Interviewer: What is the target?

Designer: Thioredoxin, a small redox protein, here from the bacterial PVC group. The binder is an antibody Fv.

Interviewer: The target sequence is MPGRIQEAGANEFDSIVASGVVLVDFWAQWCGPCLMQIPILEKVAQKWGDRVKFVKVNVDQNTSIAARHGIRSIPILLLYKDGRVVRQLVGVQSETALDSVLEAVTAAGS

The starting binder is VH: QVQLQESGPGLVAPSQSLSITCTVSGFSLTDYAVNWVRQPPGKGLEWLGMIRGSGFTAYNSALKSRLSISKDNSKSQVFLKMNSLHTDDTARYYCARQSSKGMDYWGQGTTLTVSS VL: DIVLTQSPASLSASVGETVTITCRASGNVHGILAWYQQKQGKSPQLLVYSTSYLADGVPSRFSGSGSGTQYSLKINSLQPEDFGSYYCQHYWIFPFTFGGGTKLEIK

Backbone model:
């Protein structure tokens, strides 16, 4: 669903991030800054949804995914390109910061 | 139907330890964090701590040396232990589920009296 | 730790009146603040979350507002069932904290 943030779990995470540009938000219900980040991501997803997949992973429900990525604090955003992490963004990110990173990553290799 | 229910000893002597159990139903403890909150008679609410779906905990800064929160996911139970009890620990103790909307479901609470 | 200071500590009002309860935070809580209602002898119930959103089943006469360090709960046209205690609570960062509470009594 372009323009929407998809929830992902252990069963589908690897296939989701395997191709294209994917922004992954690691969050939990108890994390105030994570809750602040979600509406910002929803706005960015409306703008970029045709070119970037937006995914969120609940770290309490998916401890194996969090451990595999060395997630020690949240919120953290990981930006994948074709199955590889190309950016790590720690803490709450503004719409402007996200636009800049996505422009840089989507512009390469045409 | 989401439910939480506390059970505890009721009356405990000073310097002893408290153990209270929160039994939950209608949700998984791996999916939601659970808070402990207490209320002394005629007084306000005090957050004690939380156990996350992952099992990691956070505690009230003033009480953390005396508090331990643990859980058994397969039994749907969360445990609060408090050591070195004082009469000031007399209160009603609640467990409450944490969601992105705050503490959306509460137990009925159980009363602890700390008295000689 | 972020300290929440509620005012007033107690308040007497009549059915039909409008009241406002305030909550001041010692640090920015970024709108991640809830209000709970507690009727005599009962468990607290979630009333408002994220500053201004009503929990399920809460009447529209309740409204929350604020930003940064200043927050309010407004109750329009008080009903008999609205008397009790009200607590603000932030869930921005650990430790979570409650305000000292406001007891709303019938005049």
């Amino acid at each position: 669903m372009p323009g929407r943030i998809q929830e992902a779990g252990a069963n589908e995470f690897d296939s989701i991030v395997a191709s294209g540009v994917v922004l992954v938000d690691f969050w939990a219900q108890w994390c105030g800054p994570c809750l602040m980040q979600i509406p910002i991501l929803e706005k960015v997803a409306q703008k970029w949804g045709d070119r970037v997949k937006f995914v969120k992973v609940n770290v309490d429900q998916n401890t194996s995914i969090a451990a595999r990525h060395g997630i020690r604090s949240i919120p953290i955003l990981l930006l994948y390109k074709d199955g590889r992490v190309v950016r790590q963004l720690v803490g709450v990110q503004s719409e402007t910061a996200l636009d800049s990173v996505l422009e840089a990553v989507t512009a390469a290799g045409s | 139907q989401v439910q939480l229910q506390e059970s505890g000893p009721g009356l405990v002597a000073p310097s002893q330890s408290l153990s209270i159990t929160c039994t939950v139903s209608g949700f998984s403890l791996t999916d939601y964090a659970v808070n402990w909150v207490r209320q002394p008679p005629g007084k306000g609410l005090e957050w004690l701590g939380m156990i996350r779906g992952s099992g990691f905990t956070a505690y009230n800064s003033a009480l953390k040396s005396r508090l331990s929160i643990s859980k058994d996911n397969s039994k749907s139970q969360v445990f609060l232990k408090m050591n070195s009890l004082h009469t000031d620990d007399t209160a009603r103790y609640y467990c409450a589920r944490q969601s992105s909307k705050g503490m959306d479901y509460w137990g009925q609470g159980t009363t602890l009296t700390v008295s000689s | 730790d972020i300290v929440l200071t509620q005012s007033p500590a107690s308040l007497s009002a009549s059915v039909g009146e409008t009241v406002t309860i305030t909550c001041r935070a010692s640090g920015n809580v970024h709108g991640i603040l809830a209000w709970y209602q507690q009727k005599q002898g009962k468990s607290p119930q979630l009333l408002v979350y994220s500053t201004s959103y009503l929990a399920d089943g809460v009447p529209s006469r309740f409204s929350g507002s604020g930003s940064g360090t200043q927050y309010s709960l407004k109750i329009n046209s008080l009903q008999p069932e609205d008397f009790g205690s009200y607590y603000c609570q932030h869930y921005w960062i650990f430790p979570f904290t409650f305000g000292g509470g406001t007891k709303l009594e019938i005049k």

Where is the site?

Designer: It centers on the target's Trp30, in a loop beside the helix carrying Gly32, Pro33, Leu35 and Met36. A neighboring loop presents Asp60 and Gln61. Initially, both binder chains surround Trp30, the light chain covers the helix, and the heavy chain reaches Gln61. Numbering runs sequentially along each chain, without an antibody scheme. Every structure and effect here is computed rather than measured.

Interviewer: Which direction does binding move in the trial of heavy Y32L/light W92D?

Designer: Sharply downward, in the prediction. Light Trp92 covers the target's Gly32, Pro33 and Met36, with a backbone hydrogen bond to Gly32, while heavy Tyr32 only grazes target Gln29. The variant has no reliable pose. A small charged residue seems ill suited to that nonpolar patch, but the pairing prevents assigning blame.

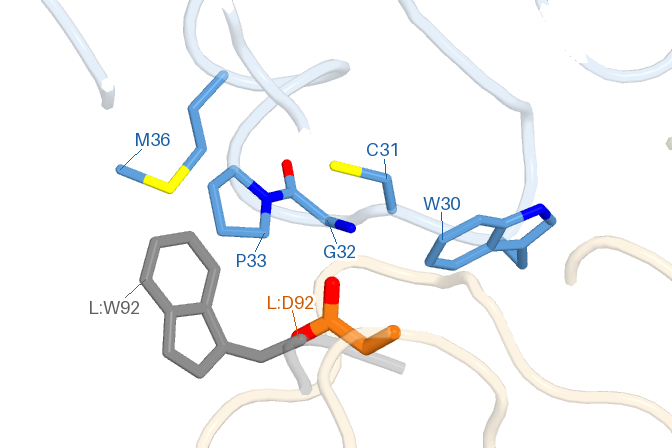
Light W92D near target Trp30, Cys31, Gly32, Pro33 and Met36, with the old side chain gray, the new one orange and target residues blue. These views use one predicted model apiece and draw its polar contacts as dashes; the text counts only contacts that most of the models share.

Interviewer: Would heavy Y32L/light F94P be a step backward?

Designer: No, a predicted step forward, and this becomes the baseline, the design to beat. Heavy Leu32 settles against target Gln29, which tyrosine hardly reached, while light Pro94 touches target Trp30 less than phenylalanine did. Either could supply the gain. Since Leu32 is tolerated here, W92D looks the likelier cause of the previous loss.

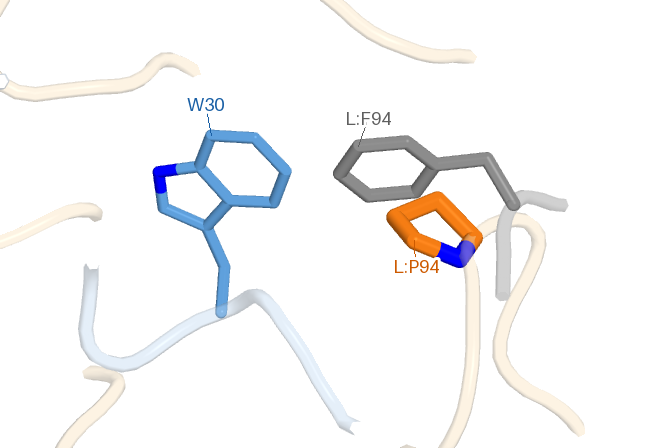
Light F94P beside target Trp30.

Interviewer: What consequence does heavy D31I/light I32P have?

Designer: Predicted binding becomes much weaker. Heavy Asp31 rests on target Gln61 and makes a backbone hydrogen bond with it, and light Ile32 lies against target Gly32 and Leu35. No trustworthy pose emerges after the substitutions. Proline might distort the light loop, though both sides of the interface change at once.

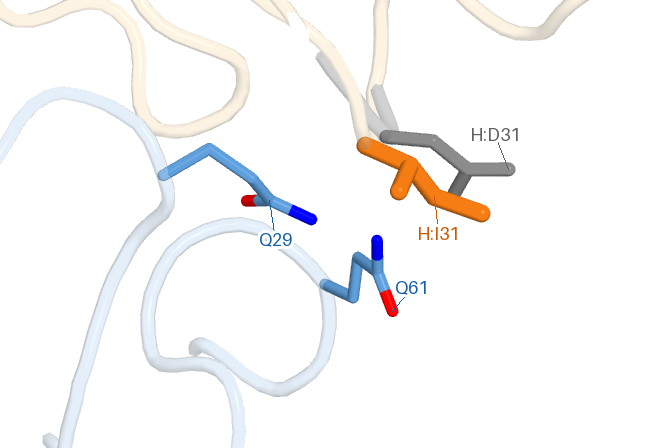
Heavy D31I laid onto the earlier pose, with target Gln29 and Gln61.

Interviewer: Is the heavy Q98D/light Y91F variant a stronger binder?

Designer: No, it is predicted to be far weaker. Heavy Gln98 sits against target Trp30 and light Tyr91 against target Leu35, but the variant cannot be placed with confidence. Putting a charge beside the tryptophan ring could be costly, as could losing the tyrosine hydroxyl.

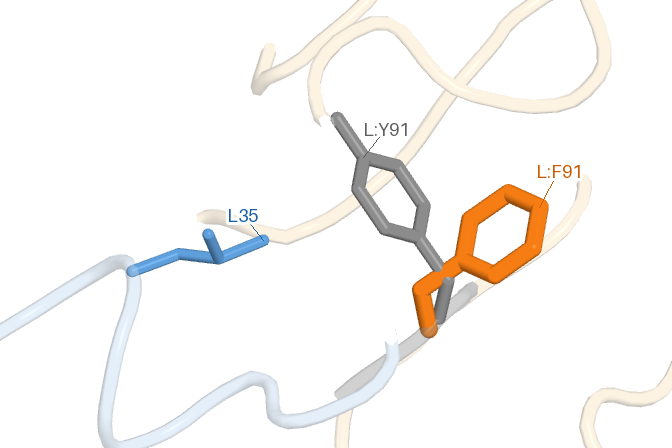
Light Y91F laid onto the earlier pose, with target Leu35.

Interviewer: With light Y91H alone, would the complex be more or less stable?

Designer: More stable, by prediction, so it joins the baseline. Tyrosine leans on target Leu35, whereas histidine lightly brushes Trp30, Gly32 and Leu35. This gain belongs to one substitution. The smaller polar ring may fit that junction more comfortably, although the lighter contacts do not themselves explain it.

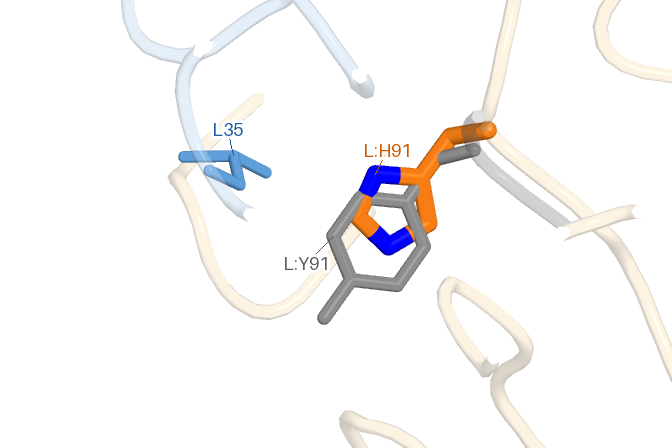
Light Y91H beside target Leu35.

Interviewer: Heavy T30N/light W92E: good idea or bad idea for binding?

Designer: Bad idea; predicted binding plunges, and the pose becomes uncertain. Heavy Thr30 only skims target Asp60 and Gln61, while light Trp92 has its broad contact with the helix. Suspicion again falls on exchanging that ring for an acid, though it is not isolated.

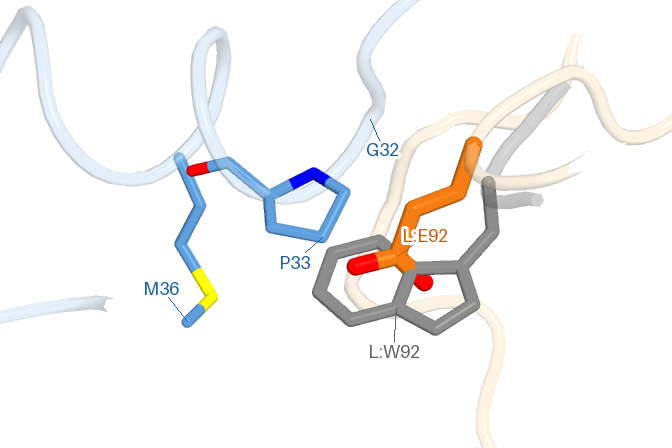
Light W92E laid onto the earlier pose, with target Gly32, Pro33 and Met36.

Interviewer: Which way does binding go with light W92L/F96Y?

Designer: Far downward, as modelled. Light Leu92 just reaches target Pro33, without the backbone bond to Gly32, and light Tyr96 loosens the contact phenylalanine had with target Trp30. The pose shifts. Light Ile32 picks up Pro33, but heavy Asp31 leaves Gln61, heavy Met50 leaves Trp30, and heavy Ser54 loses a hydrogen bond to Asp60. Being hydrophobic may not suffice at light 92, though Tyr96 could share responsibility.

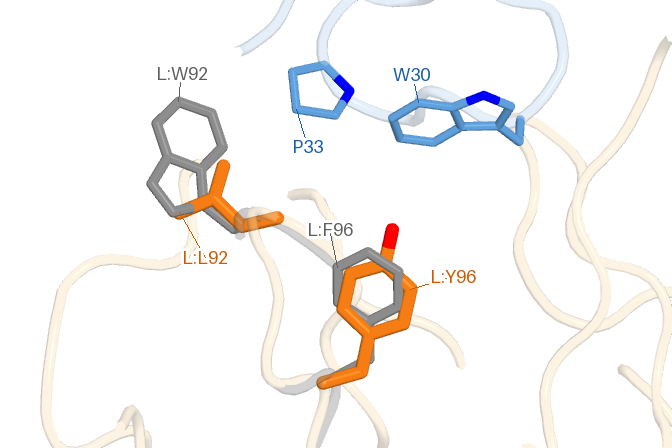
Light W92L/F96Y with target Trp30 and Pro33, the old binder laid onto the new pose.

Interviewer: Would heavy G53D/S99I set the binder back?

Designer: Yes, predicted binding worsens greatly. Heavy Gly53 and Ser99 make only glancing contact with target Asp60 and Gln29, respectively, and their replacements yield no dependable pose. The new aspartate may repel Asp60, or isoleucine may crowd the loop.

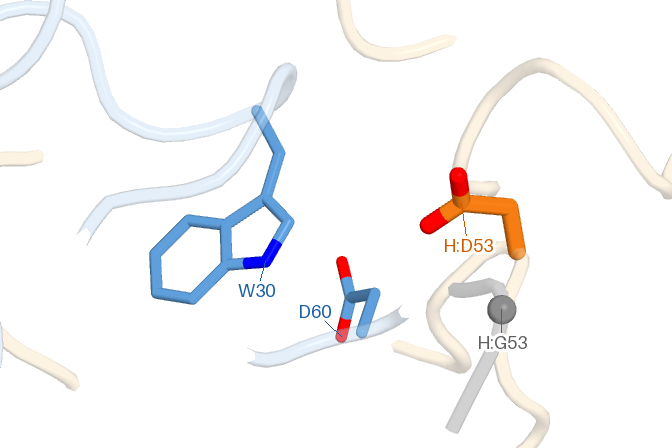
Heavy G53D near target Trp30 and Asp60.

Interviewer: What does heavy M50F/Q98S do to binding?

Designer: It becomes much weaker in the model. Both original residues press against target Trp30, and the variant's placement is unreliable. Rigid phenylalanine may fit less readily than flexible methionine, and short serine may leave a gap.

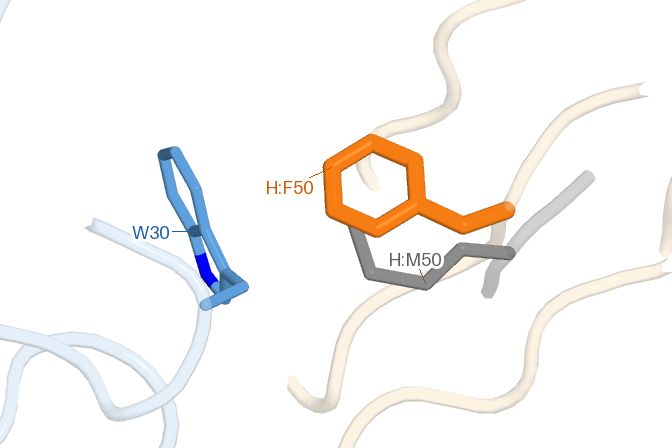
Heavy M50F beside target Trp30.

Interviewer: Does heavy G53T/light F96L make a stronger binder?

Designer: No, a weaker one is predicted. Heavy Thr53 gains packing and a hydrogen bond with target Asp60, but heavy Ser54 loses its own bond there. Light Leu96 gives up phenylalanine's contact with target Trp30, and light Ile32 comes off target Gly32. The new bond seems merely to replace an old one while nonpolar contact is lost.

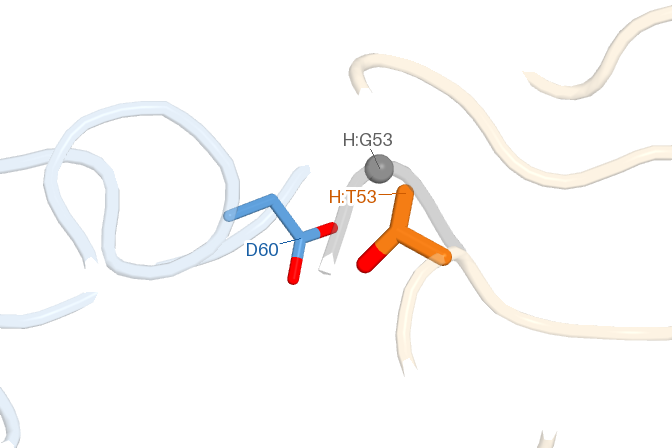
Heavy G53T beside target Asp60.

Interviewer: Would heavy F56H/S100T leave the complex more or less stable?

Designer: More stable, as computed, and both enter the baseline. Heavy Ser100 contacts target Leu35; threonine, with its extra methyl group, also reaches Trp27 and Gln29. Neither residue at heavy 56 touches the target consistently, and heavy Ser54 loses its bond to Asp60. Thr100 offers the more visible explanation, but His56 could act indirectly.

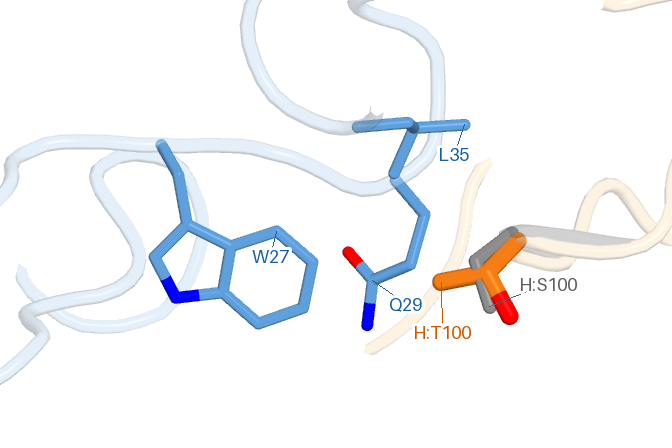
Heavy S100T with target Trp27, Gln29 and Leu35.

Interviewer: Is heavy D31P/S54T a good or bad idea?

Designer: A good one; predicted affinity rises, and the pair is carried forward. Heavy Pro31 trades the hydrogen bond to target Gln61 for packing across Asn58, Asp60 and Gln61. Heavy Thr54 sits against Asp60, which serine only grazed, and heavy Arg52 now nestles against it too. A closer fit may help, as may removing a negative charge near Asp60.

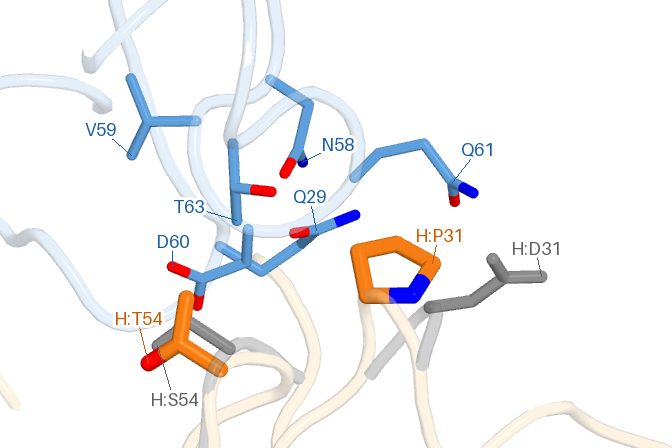
Heavy D31P/S54T with target Gln29, Asn58, Val59, Asp60, Gln61 and Thr63.

Interviewer: Where does heavy L32Y/T54F take binding?

Designer: Steeply downward, the prediction says. Heavy Tyr32 keeps the contact with target Gln29. Heavy Phe54 reaches target Val59, Thr63 and Ala66 and makes a backbone hydrogen bond with Asp60. However, heavy Pro31 comes away from Asn58 and Asp60, and heavy Arg52 stops packing against Asp60. The larger rings may win new contacts at the expense of better ones.

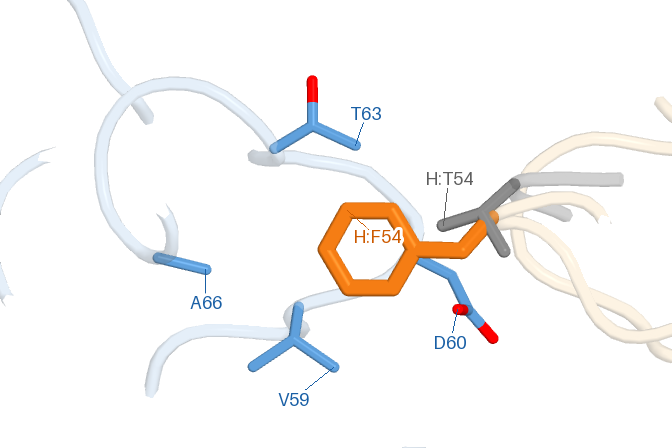
Heavy T54F with target Val59, Asp60, Thr63 and Ala66.

Interviewer: Is heavy T30R/light H30S a step backward?

Designer: Yes, modelled binding worsens. Heavy Thr30 by now rests on target Gln61, whereas arginine only skims Asp60 and Gln61, forming no salt bridge. Light Ser30 scarcely reaches target Met36, which histidine covers. Both edges of the interface loosen, so either might account for it.

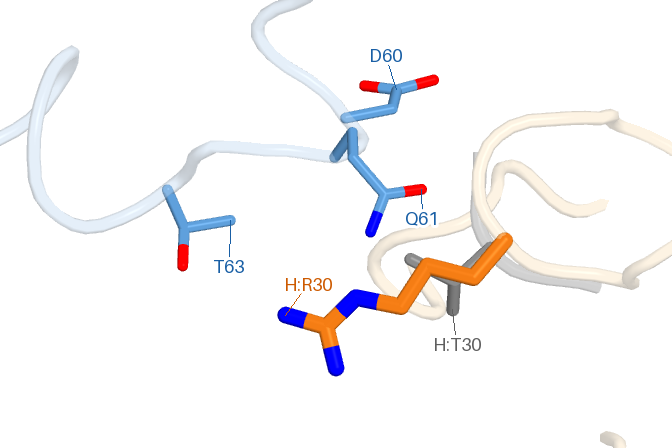
Heavy T30R near target Asp60, Gln61 and Thr63.

Interviewer: What is the consequence of heavy S99Y?

Designer: Binding is expected to weaken. Tyrosine lies against target Gln29, which serine hardly touches, but light Pro94, which in the baseline now packs against target Trp30, loses that contact. Extra bulk at heavy 99 may disturb how Trp30 sits between the chains.

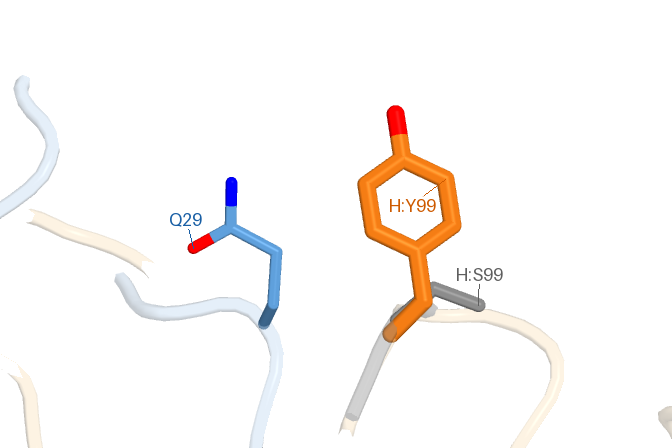
Heavy S99Y beside target Gln29.

Interviewer: Does the heavy P31G/S99D variant bind more strongly?

Designer: No, it is a weaker binder in the prediction. Heavy Gly31 regains a backbone hydrogen bond to target Gln61 but surrenders proline's packing, and heavy Asp99 stays at the fringe of target Gln29. Heavy Arg52 no longer packs against Asp60, nor light Pro94 against Trp30. Proline's shape and rigidity may be worth more than the bond, though the added charge could also hurt.

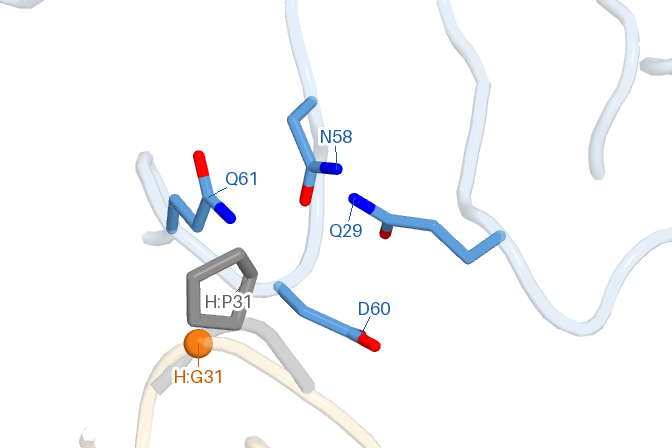
Heavy P31G with target Gln29, Asn58, Asp60 and Gln61.

Interviewer: If heavy R52Y/T100Q went in, would the complex be more or less stable?

Designer: Far less stable, by prediction. Heavy Arg52 both lies against target Trp30 and forms a salt bridge with Asp60; tyrosine keeps only the Trp30 contact. Heavy Gln100 retains target Leu35 but loses Trp27 and Gln29. Light Pro94 and Phe96 also come off Trp30. Losing the charge pair and threonine's compact fit may both matter.

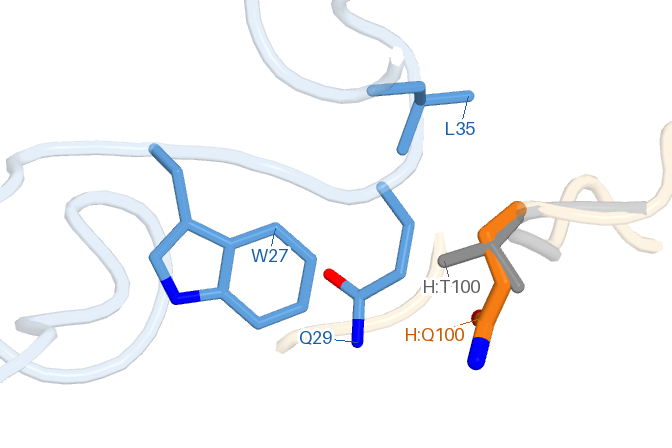
Heavy T100Q with target Trp27, Gln29 and Leu35.

Interviewer: Heavy R52T/light H91Y: good or bad for binding?

Designer: Bad; predicted binding drops sharply. Heavy Thr52 still meets target Trp30, but the salt bridge is gone, and light Tyr91 returns to target Leu35. Heavy Thr54 gains a backbone hydrogen bond to Asp60, while light Pro94 and Phe96 again lose Trp30. That echo suggests Arg52 helps organize the site, though this trial also undoes a favorable histidine.

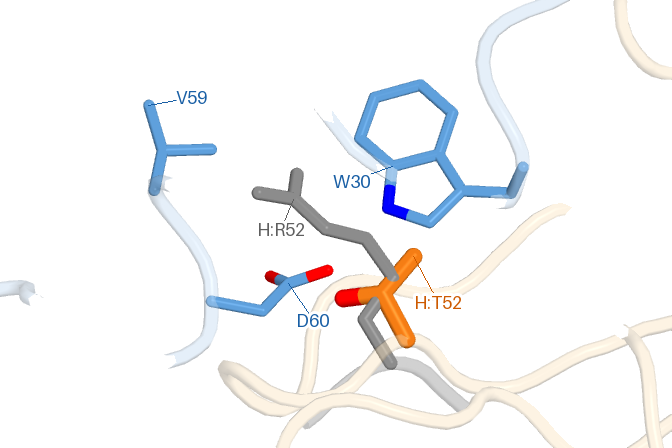
Heavy R52T with target Trp30, Val59 and Asp60.

Interviewer: Which design is best overall?

Designer: The one combining heavy D31P/Y32L/S54T/F56H/S100T with light Y91H/F94P. Its predicted binding is far better than the starting design's, and its interface is modelled with confidence.

Its sequence is VH: QVQLQESGPGLVAPSQSLSITCTVSGFSLTPLAVNWVRQPPGKGLEWLGMIRGTGHTAYNSALKSRLSISKDNSKSQVFLKMNSLHTDDTARYYCARQSTKGMDYWGQGTTLTVSS VL: DIVLTQSPASLSASVGETVTITCRASGNVHGILAWYQQKQGKSPQLLVYSTSYLADGVPSRFSGSGSGTQYSLKINSLQPEDFGSYYCQHHWIPPFTFGGGTKLEIK

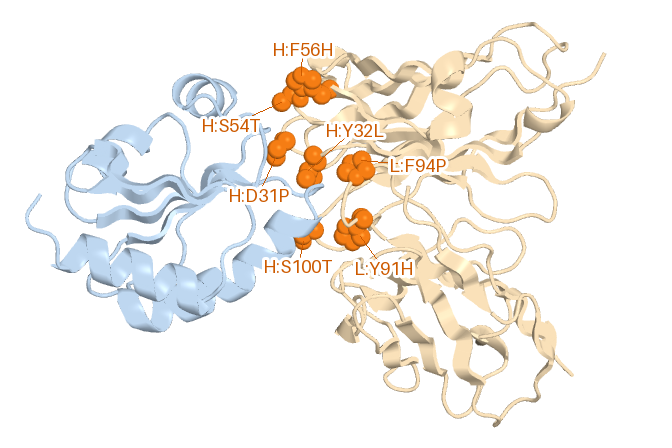
The whole final complex, with the target pale blue, the binder pale orange and side chains that differ from the start as orange spheres.

Interviewer: What does this target want from a binder?

Designer: The predictions favor enclosing target Trp30 with heavy Met50, Arg52 and Gln98 and light Pro94 and Phe96. Arginine suits heavy 52 because it can lie against that ring while pairing with Asp60. On the target's helix, they favor a broad aromatic at light 92, supported by light His30, Ile32 and Ile93, with histidine preferred to tyrosine at light 91.

Elsewhere, compact side chains fare best: heavy Thr30, Pro31 and Thr54 against the target's Asn58 to Gln61 stretch, heavy Leu32 against Gln29, and heavy Thr100 against Trp27, Gln29 and Leu35.

The predictions discourage acids at light 92 or heavy 53 and 98, bulk at heavy 54 and 99, and new contacts that cost the hold on Trp30 or Asp60. Most of these preferences come from paired substitutions, so they are firmer for the combinations than for any single residue.